# Minibinder changes against 7,8-dihydroneopterin aldolase

The target was 7,8-dihydroneopterin aldolase from Azospirillum sp.

Target sequence: MHHRPLRALTSDNGHCASLFIRGLVIEAEIGAWPQERGRRQPIRLDLDLTVADRGDASDDLAQVVCYAAVADRVRTVVARGHINLVERLAHEIAGDLLLDTRILAVRIRIEKPQAIANADAAGIVVRRSRSRAPAAASRRTGFPIDAQP

Starting binder: SRRERLERSLEAAQKALGRVKREHDEARRRHGERYEESGLSAQSAARIRSFDEIIRTYKEELAQ

In silico complex, binder last:
């Protein structure tokens, strides 16, 4: 994936907004070590989402990406069962969030605060974005373009 | 497998949707019109719509 300027990630009206959640703590079944199976440990997530900004100044929550709904989605992904690697969990969360076409890009930081003695945390940062597909990609569906590669 | 992950996501989303709907219905019963006009009611509605949309997407992908 080549880098993408912010302008390439904007909505059809040329605007985008950044929605964020900081310090979301979830008890997760995660980790590759035997002592980690069958138990939950806290993980801490920071999320940054680039979302389409309609620019009409609507005060209607039905028309925007809701951060409470984003947190719900994250919790449902984490609750699916044991995952060995934080990077895989981060990618699964990112993939699920990007199913909402109003979300143009995600940056997900996941920390395991108990992973390393005397460290505050160890973890991973994953970035994914929706890319605008070449016009050739849209021929097969008859839908407007802008599918992810 | 990708199919197994989608099936688990669908199940988790359906359970969470049920919870949000029950919480919403209880708030409506407890507080009536005051809740219906509140920002909390609007937030709950947005959460329900989000779950409905993604459940539809999961089902469509699983049907392929």
């Amino acid at each position: 994936m080549h880098h993408r300027p912010l302008r390439a990630l904007t909505s059809d009206n040329g605007h985008c907004a950044s929605l964020f959640i900081r310090g979301l703590v979830i008890e997760a079944e995660i980790g590759a070590w035997p002592q980690e199976r069958g138990r939950r440990q806290p993980i801490r997530l920071d999320l940054d989402l680039t979302v389409a900004d309609r620019g009409d100044a609507s005060d209607d929550l039905a028309q925007v990406v809701c951060y409470a709904a984003v947190a719900d989605r994250v919790r449902t992904v984490v609750a699916r069962g044991h995952i060995n690697l934080v990077e895989r969990l981060a990618h699964e969360i990112a993939g699920d969030l990007l199913l909402d076409t109003r979300i143009l890009a995600v940056r997900i930081r996941i920390e395991k605060p108990q992973a390393i003695a005397n460290a505050d945390a160890a973890g991973i940062v994953v970035r994914r974005s929706r890319s605008r597909a070449p016009a050739a990609a849209s021929r097969r569906t008859g839908f407007p373009i802008d599918a992810q590669p | 497998s990708r199919r197994e992950r989608l099936e688990r996501s669908l199940e988790a989303a359906q359970k969470a949707l049920g919870r949000v709907k029950r919480e919403h219905d209880e708030a409506r019963r407890r507080h009536g019109e005051r809740y219906e006009e509140s920002g909390l009611s609007a937030q709950s509605a947005a959460r329900i719509r989000s779950f409905d949309e993604i459940i539809r997407t999961y089902k469509e992908e699983l049907a392929q």

All structures and outcomes here were computed, and none was confirmed by experiment.

## Near the target's Arg80 and Arg102

The first mutant combined R8N and A12E in the binder's helix 1, where Arg8 lay against the target's Arg80 and Ala12 grazed its Thr76. This variant kept about the same predicted affinity. Asn8 still met Arg80 and hydrogen-bonded to its backbone, while Glu12 rested on the target's Ala79. These contacts brought no net benefit, and the starting design remained the running best.

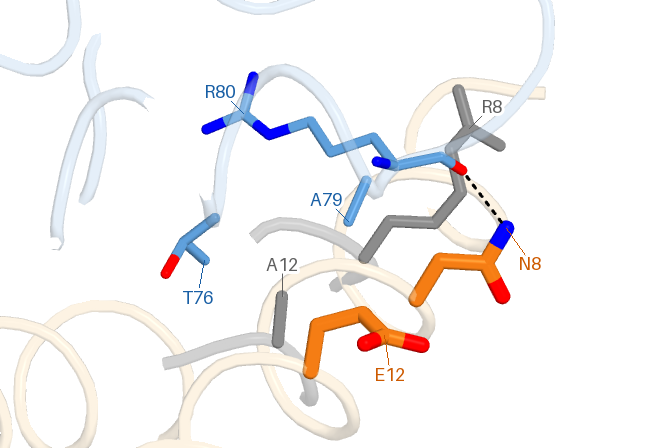
R8N and A12E near the target's Thr76, Ala79 and Arg80, with old side chains gray, new ones orange and target residues blue. Here and below, any dashes link polar atoms that lie close in one sampled model; the text counts only contacts that most of the models share.

E53D shortened an acidic side chain in helix 3 that only brushed the target's Arg102. It was likely a wash and was not kept. Asp53 found no steady partner, though small contacts appeared elsewhere, with the target's Arg80 and Leu61.

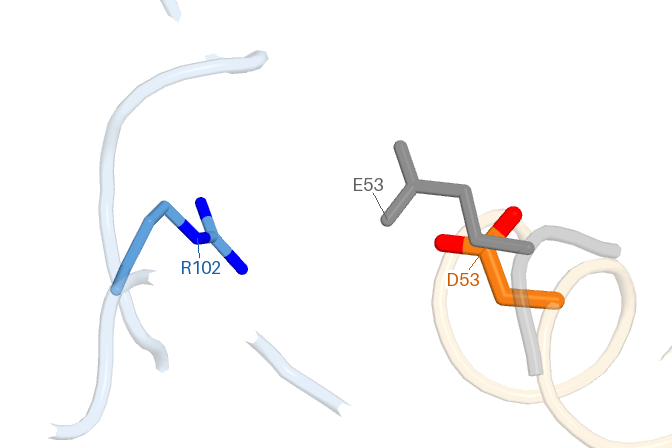
E53D beside the target's Arg102.

## Along the binder's helix 3

R47F and R49M replaced two arginines. Arg47 lay on the target's Ala68, Ala69 and Asp72, forming a salt bridge with the last, and Arg49 touched its Ala62. The binder's predicted hold loosened, and the pair was dropped. The mutant could not be placed with confidence. Phenylalanine cannot form a salt bridge, but either change could have been responsible.

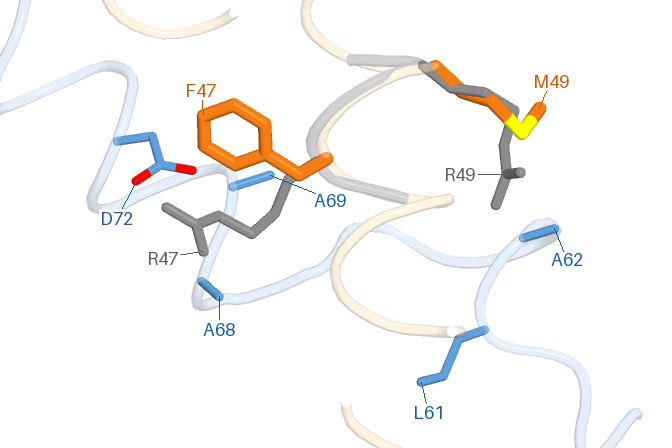
R47F and R49M, overlaid on the earlier pose, near the target's Ala62, Ala68 and Asp72.

I54M altered a residue that sat against the target's Arg73 and Leu99. Compared with the running best, the mutant showed a gain in predicted affinity and took its place. Met54 kept the Arg73 contact but left Leu99, and the binder's Arg47 came off Ala69. A flexible, unbranched side chain may have fitted better along Arg73, though the contacts alone did not explain the gain.

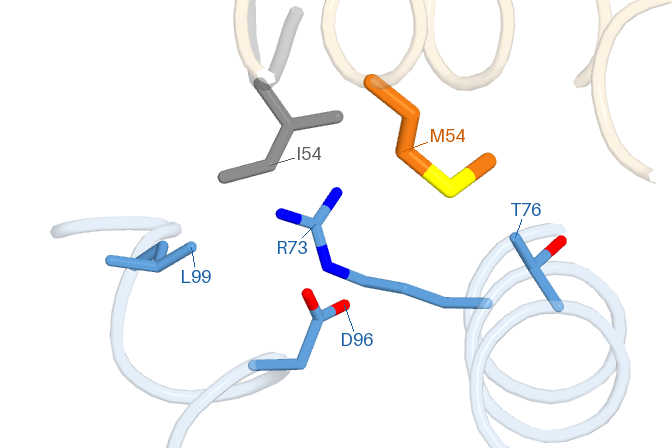
I54M among the target's Arg73, Thr76, Asp96 and Leu99.

Next came Q43H and A46P. Gln43 touched the target's Ala68, and Ala46 its Leu61 and Cys66. Predicted binding went down, and neither change was retained. No reliable pose emerged. Proline lacks the backbone hydrogen that a helix needs and may have distorted this stretch, but the histidine could also have contributed.

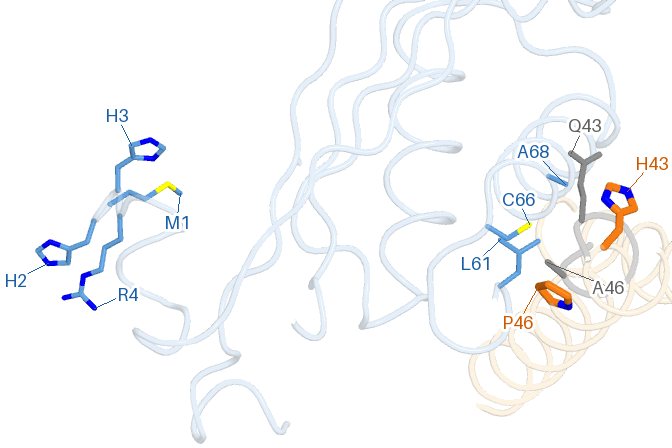
Q43H and A46P near the target's Leu61, Cys66 and Ala68.

## Around the binder's Arg5, Arg8 and Arg47

R8Y and L40V changed Arg8, which leaned on the target's Arg80, and Leu40 in helix 3, which had no steady target contact. The variant lost predicted affinity and was set aside. Its placement was uncertain. Since an earlier mutant had tolerated asparagine at position 8, losing the charge seemed an incomplete explanation. The bulky ring, or valine's poorer fit to a helix, may have mattered.

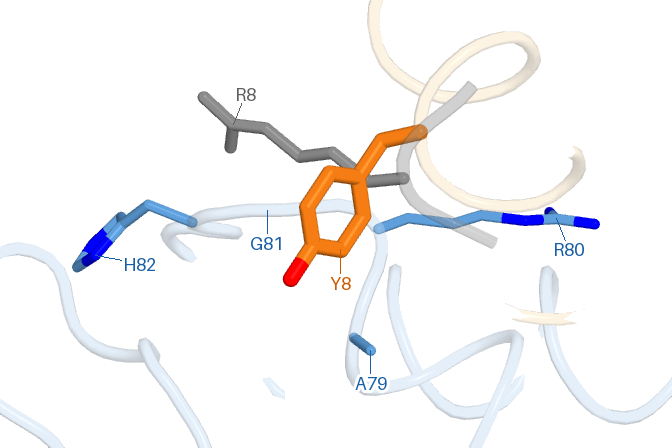
R8Y near the target's Ala79, Arg80, Gly81 and His82.

R5K was paired with Q43F. Arg5 touched the target's Arg80 and Ile83, hydrogen-bonded to the backbone of Gly81 and His82, and formed a salt bridge with Glu92. Gln43 rested on the target's Ala68. The pair was likely a major setback and was discarded. There was no dependable pose to inspect. Lysine keeps the charge but cannot reproduce arginine's spread of hydrogen bonds, a plausible cause that could not be separated from Q43F.

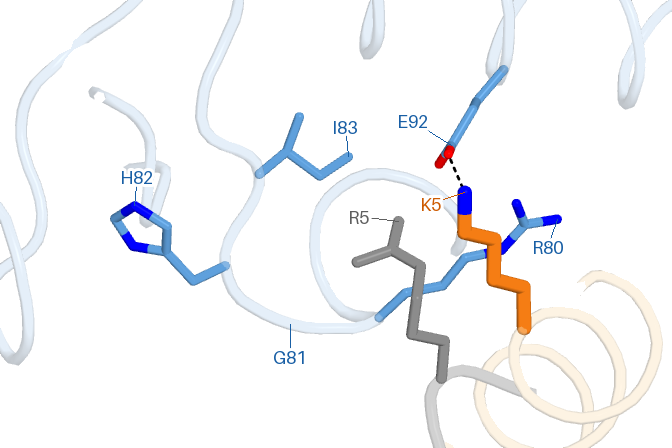
R5K near the target's Arg80, Gly81, His82, Ile83 and Glu92.

L40Q and R47L replaced Leu40, still without a steady partner, and Arg47, which touched the target's Ala68 and paired with its Asp72. The modelled hold loosened sharply, so the running best stood. The mutant had no convincing placement. Leucine could not offset the charge on Asp72, making it the likelier cause, although L40Q was not tested alone.

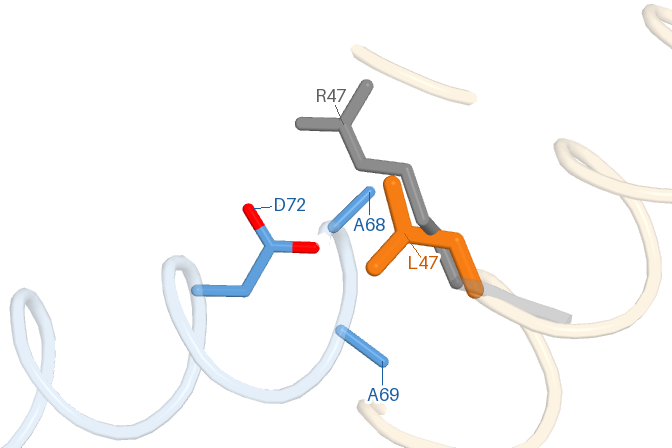
R47L, overlaid on the earlier pose, near the target's Ala68, Ala69 and Asp72.

R47T changed that same partner of Ala68 and Asp72 by itself. Against the running best, it showed a large loss of predicted affinity and was rejected. The pose again became uncertain. Threonine is short and neutral, and presumably could not stand in for arginine opposite Asp72.

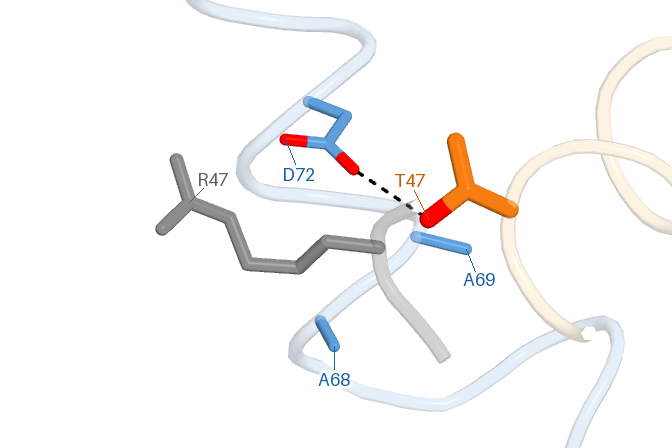
R47T near the target's Ala68, Ala69 and Asp72.

R47M put a long, uncharged side chain where arginine had crossed Ala68 to reach Asp72. Computed binding fell steeply, and the change was not adopted. With no trustworthy pose here either, length and nonpolar surface appeared insufficient at this position.

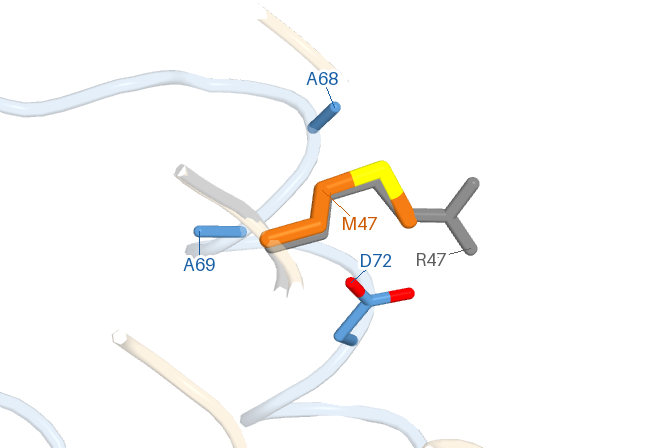
R47M, overlaid on the earlier pose, near the target's Ala68, Ala69 and Asp72.

R5V and A13G both fell in helix 1. Arg5 linked the target's Glu92 with its loop at Gly81 to Ile83, while Ala13 skimmed its Thr76. This variant lost much of its predicted affinity and was dropped. It could not be positioned reliably. Valine offers none of arginine's side-chain hydrogen bonds, and glycine tends to weaken helices, so both may have hurt.

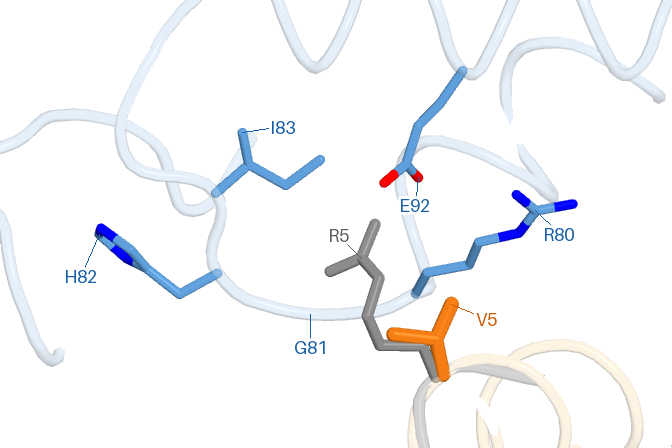
R5V, overlaid on the earlier pose, near the target's Gly81, His82, Ile83 and Glu92.

R47K kept a positive charge on the residue that met the target's Ala68 and Asp72. It was likely a severe setback, and the I54M design stayed the running best. Even lysine left the pose unresolved. The site therefore seemed to need arginine's longer reach and flat guanidinium group, which can give a carboxylate two hydrogen bonds at once.

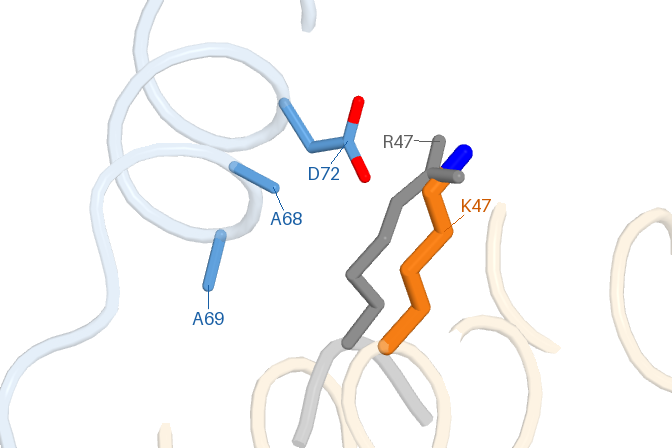
R47K near the target's Ala68, Ala69 and Asp72.

## Facing the target's Arg73, Arg80 and Leu99

S9A was combined with a second use of E53D. Ser9 hydrogen-bonded to the target's Arg80 and the backbone of its Thr76, while Glu53 had no steady contact. The predicted hold tightened, and this mutant became the running best. Ala9 only grazed those two residues, but Asp53 formed a salt bridge with the target's Arg73. The binder's Arg8 gained one with the target's Glu29, despite nearing the like-charged Arg40, and the binder's Tyr58 lost its hydrogen bond to Asp96. E53D had been neutral in the starting design, so the gain may have come from S9A or from the combination, perhaps with help from Met54.

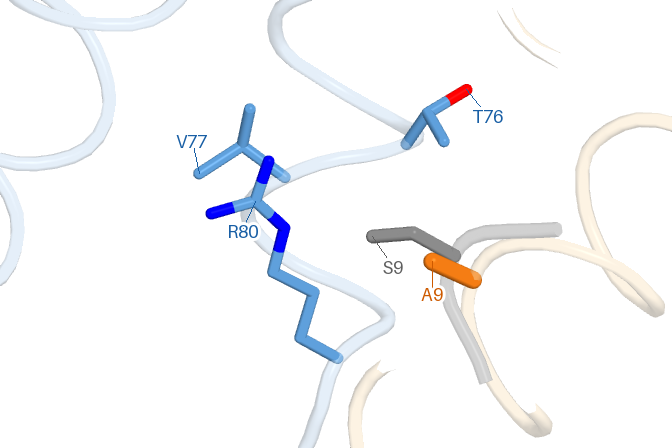
S9A near the target's Thr76, Val77 and Arg80.

E23R in helix 1 and E61W in helix 3 replaced two glutamates with no steady target contacts. Compared with the running best, the mutant showed a large gain in predicted affinity, and both changes were carried forward. Arg23 still had no partner, whereas Trp61 settled against the target's Leu99. The binder's Ala9 closed onto the target's Arg80, Tyr58 hydrogen-bonded to that arginine, and Met54 reached Asp72. Covering a hydrophobic leucine with tryptophan's broad ring was the most evident explanation, though neither change was isolated.

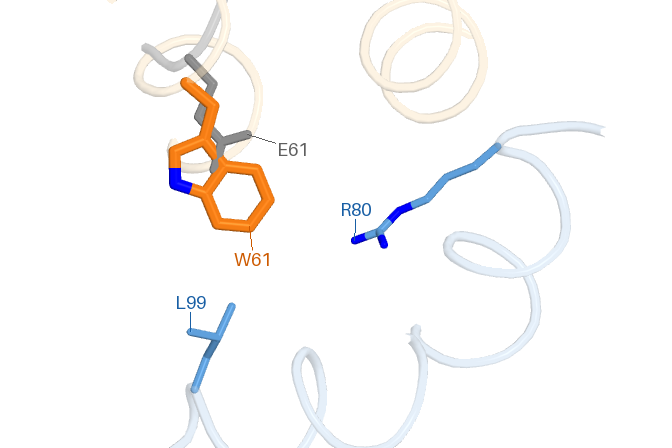
E61W near the target's Arg80 and Leu99.

R8Q and K59Y followed. Arg8 now paired with the target's Glu29, lay on its Arg80 and sat near its Arg40, while Lys59 in helix 3 had no steady contact. Predicted binding dropped sharply, and the pair was rejected. The binder took a different pose, in which neither new residue held the target. Losing the Glu29 salt bridge, absent when asparagine was tolerated here, may have mattered, but K59Y could not be excluded.

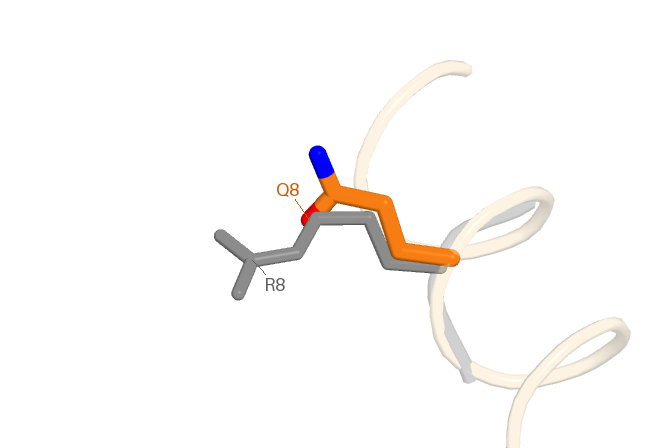
R8Q, with the old binder overlaid on the new pose and no target residue close enough to draw.

A9I enlarged the residue resting on the target's Arg80. The variant lost predicted affinity and was not kept. Ile9 touched both Val77 and Arg80, but the binder shifted. It regained the bond from Tyr58 to the target's Asp96 and made other new contacts, while its Arg8 and Asp53 lost their salt bridges. The branched side chain probably needed more room than the site allowed.

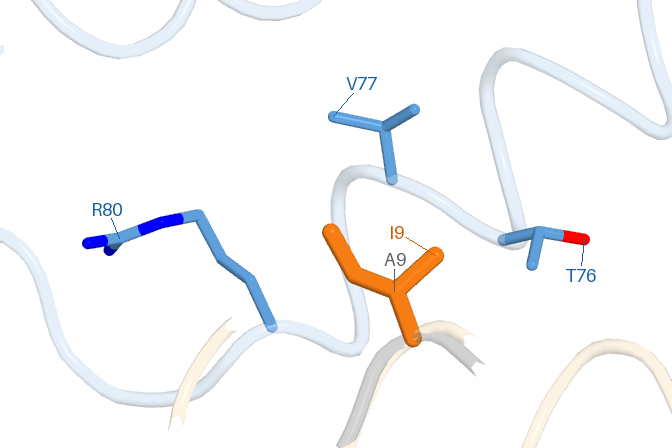
A9I near the target's Thr76, Val77 and Arg80, with the old binder overlaid on the new pose.

## The whole interface

The best design carried S9A, E23R, E53D, I54M and E61W. It had a confidently modelled interface and was predicted to bind far better than the starting binder.

Final binder: SRRERLERALEAAQKALGRVKRRHDEARRRHGERYEESGLSAQSAARIRSFDDMIRTYKEWLAQ

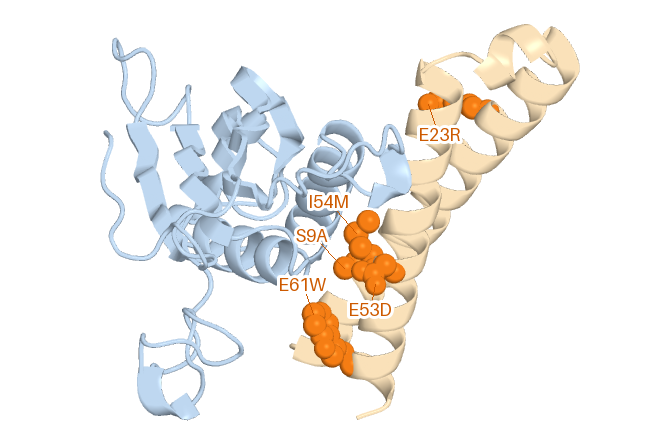
The final complex, with the target pale blue, the binder pale orange and the changed side chains as orange spheres.

The predictions favored arginine at binder position 47, opposite the target's Asp72, where even lysine fell far short. They also favored arginines at position 5, by the target's Glu92, and position 8, by its Glu29, though that evidence came from paired changes. Position 9 suited a small residue against the target's Arg80. Along helix 3, the preferred design offered Asp53 and a flexible Met54 to the target's Arg73, Tyr58 to its Arg80, and a large aromatic Trp61 to its Leu99. The predictions argued against replacing Arg47 or adding bulk at position 9 and, less firmly, against disturbing Gln43 and Ala46 or putting proline or glycine into the contacting helices.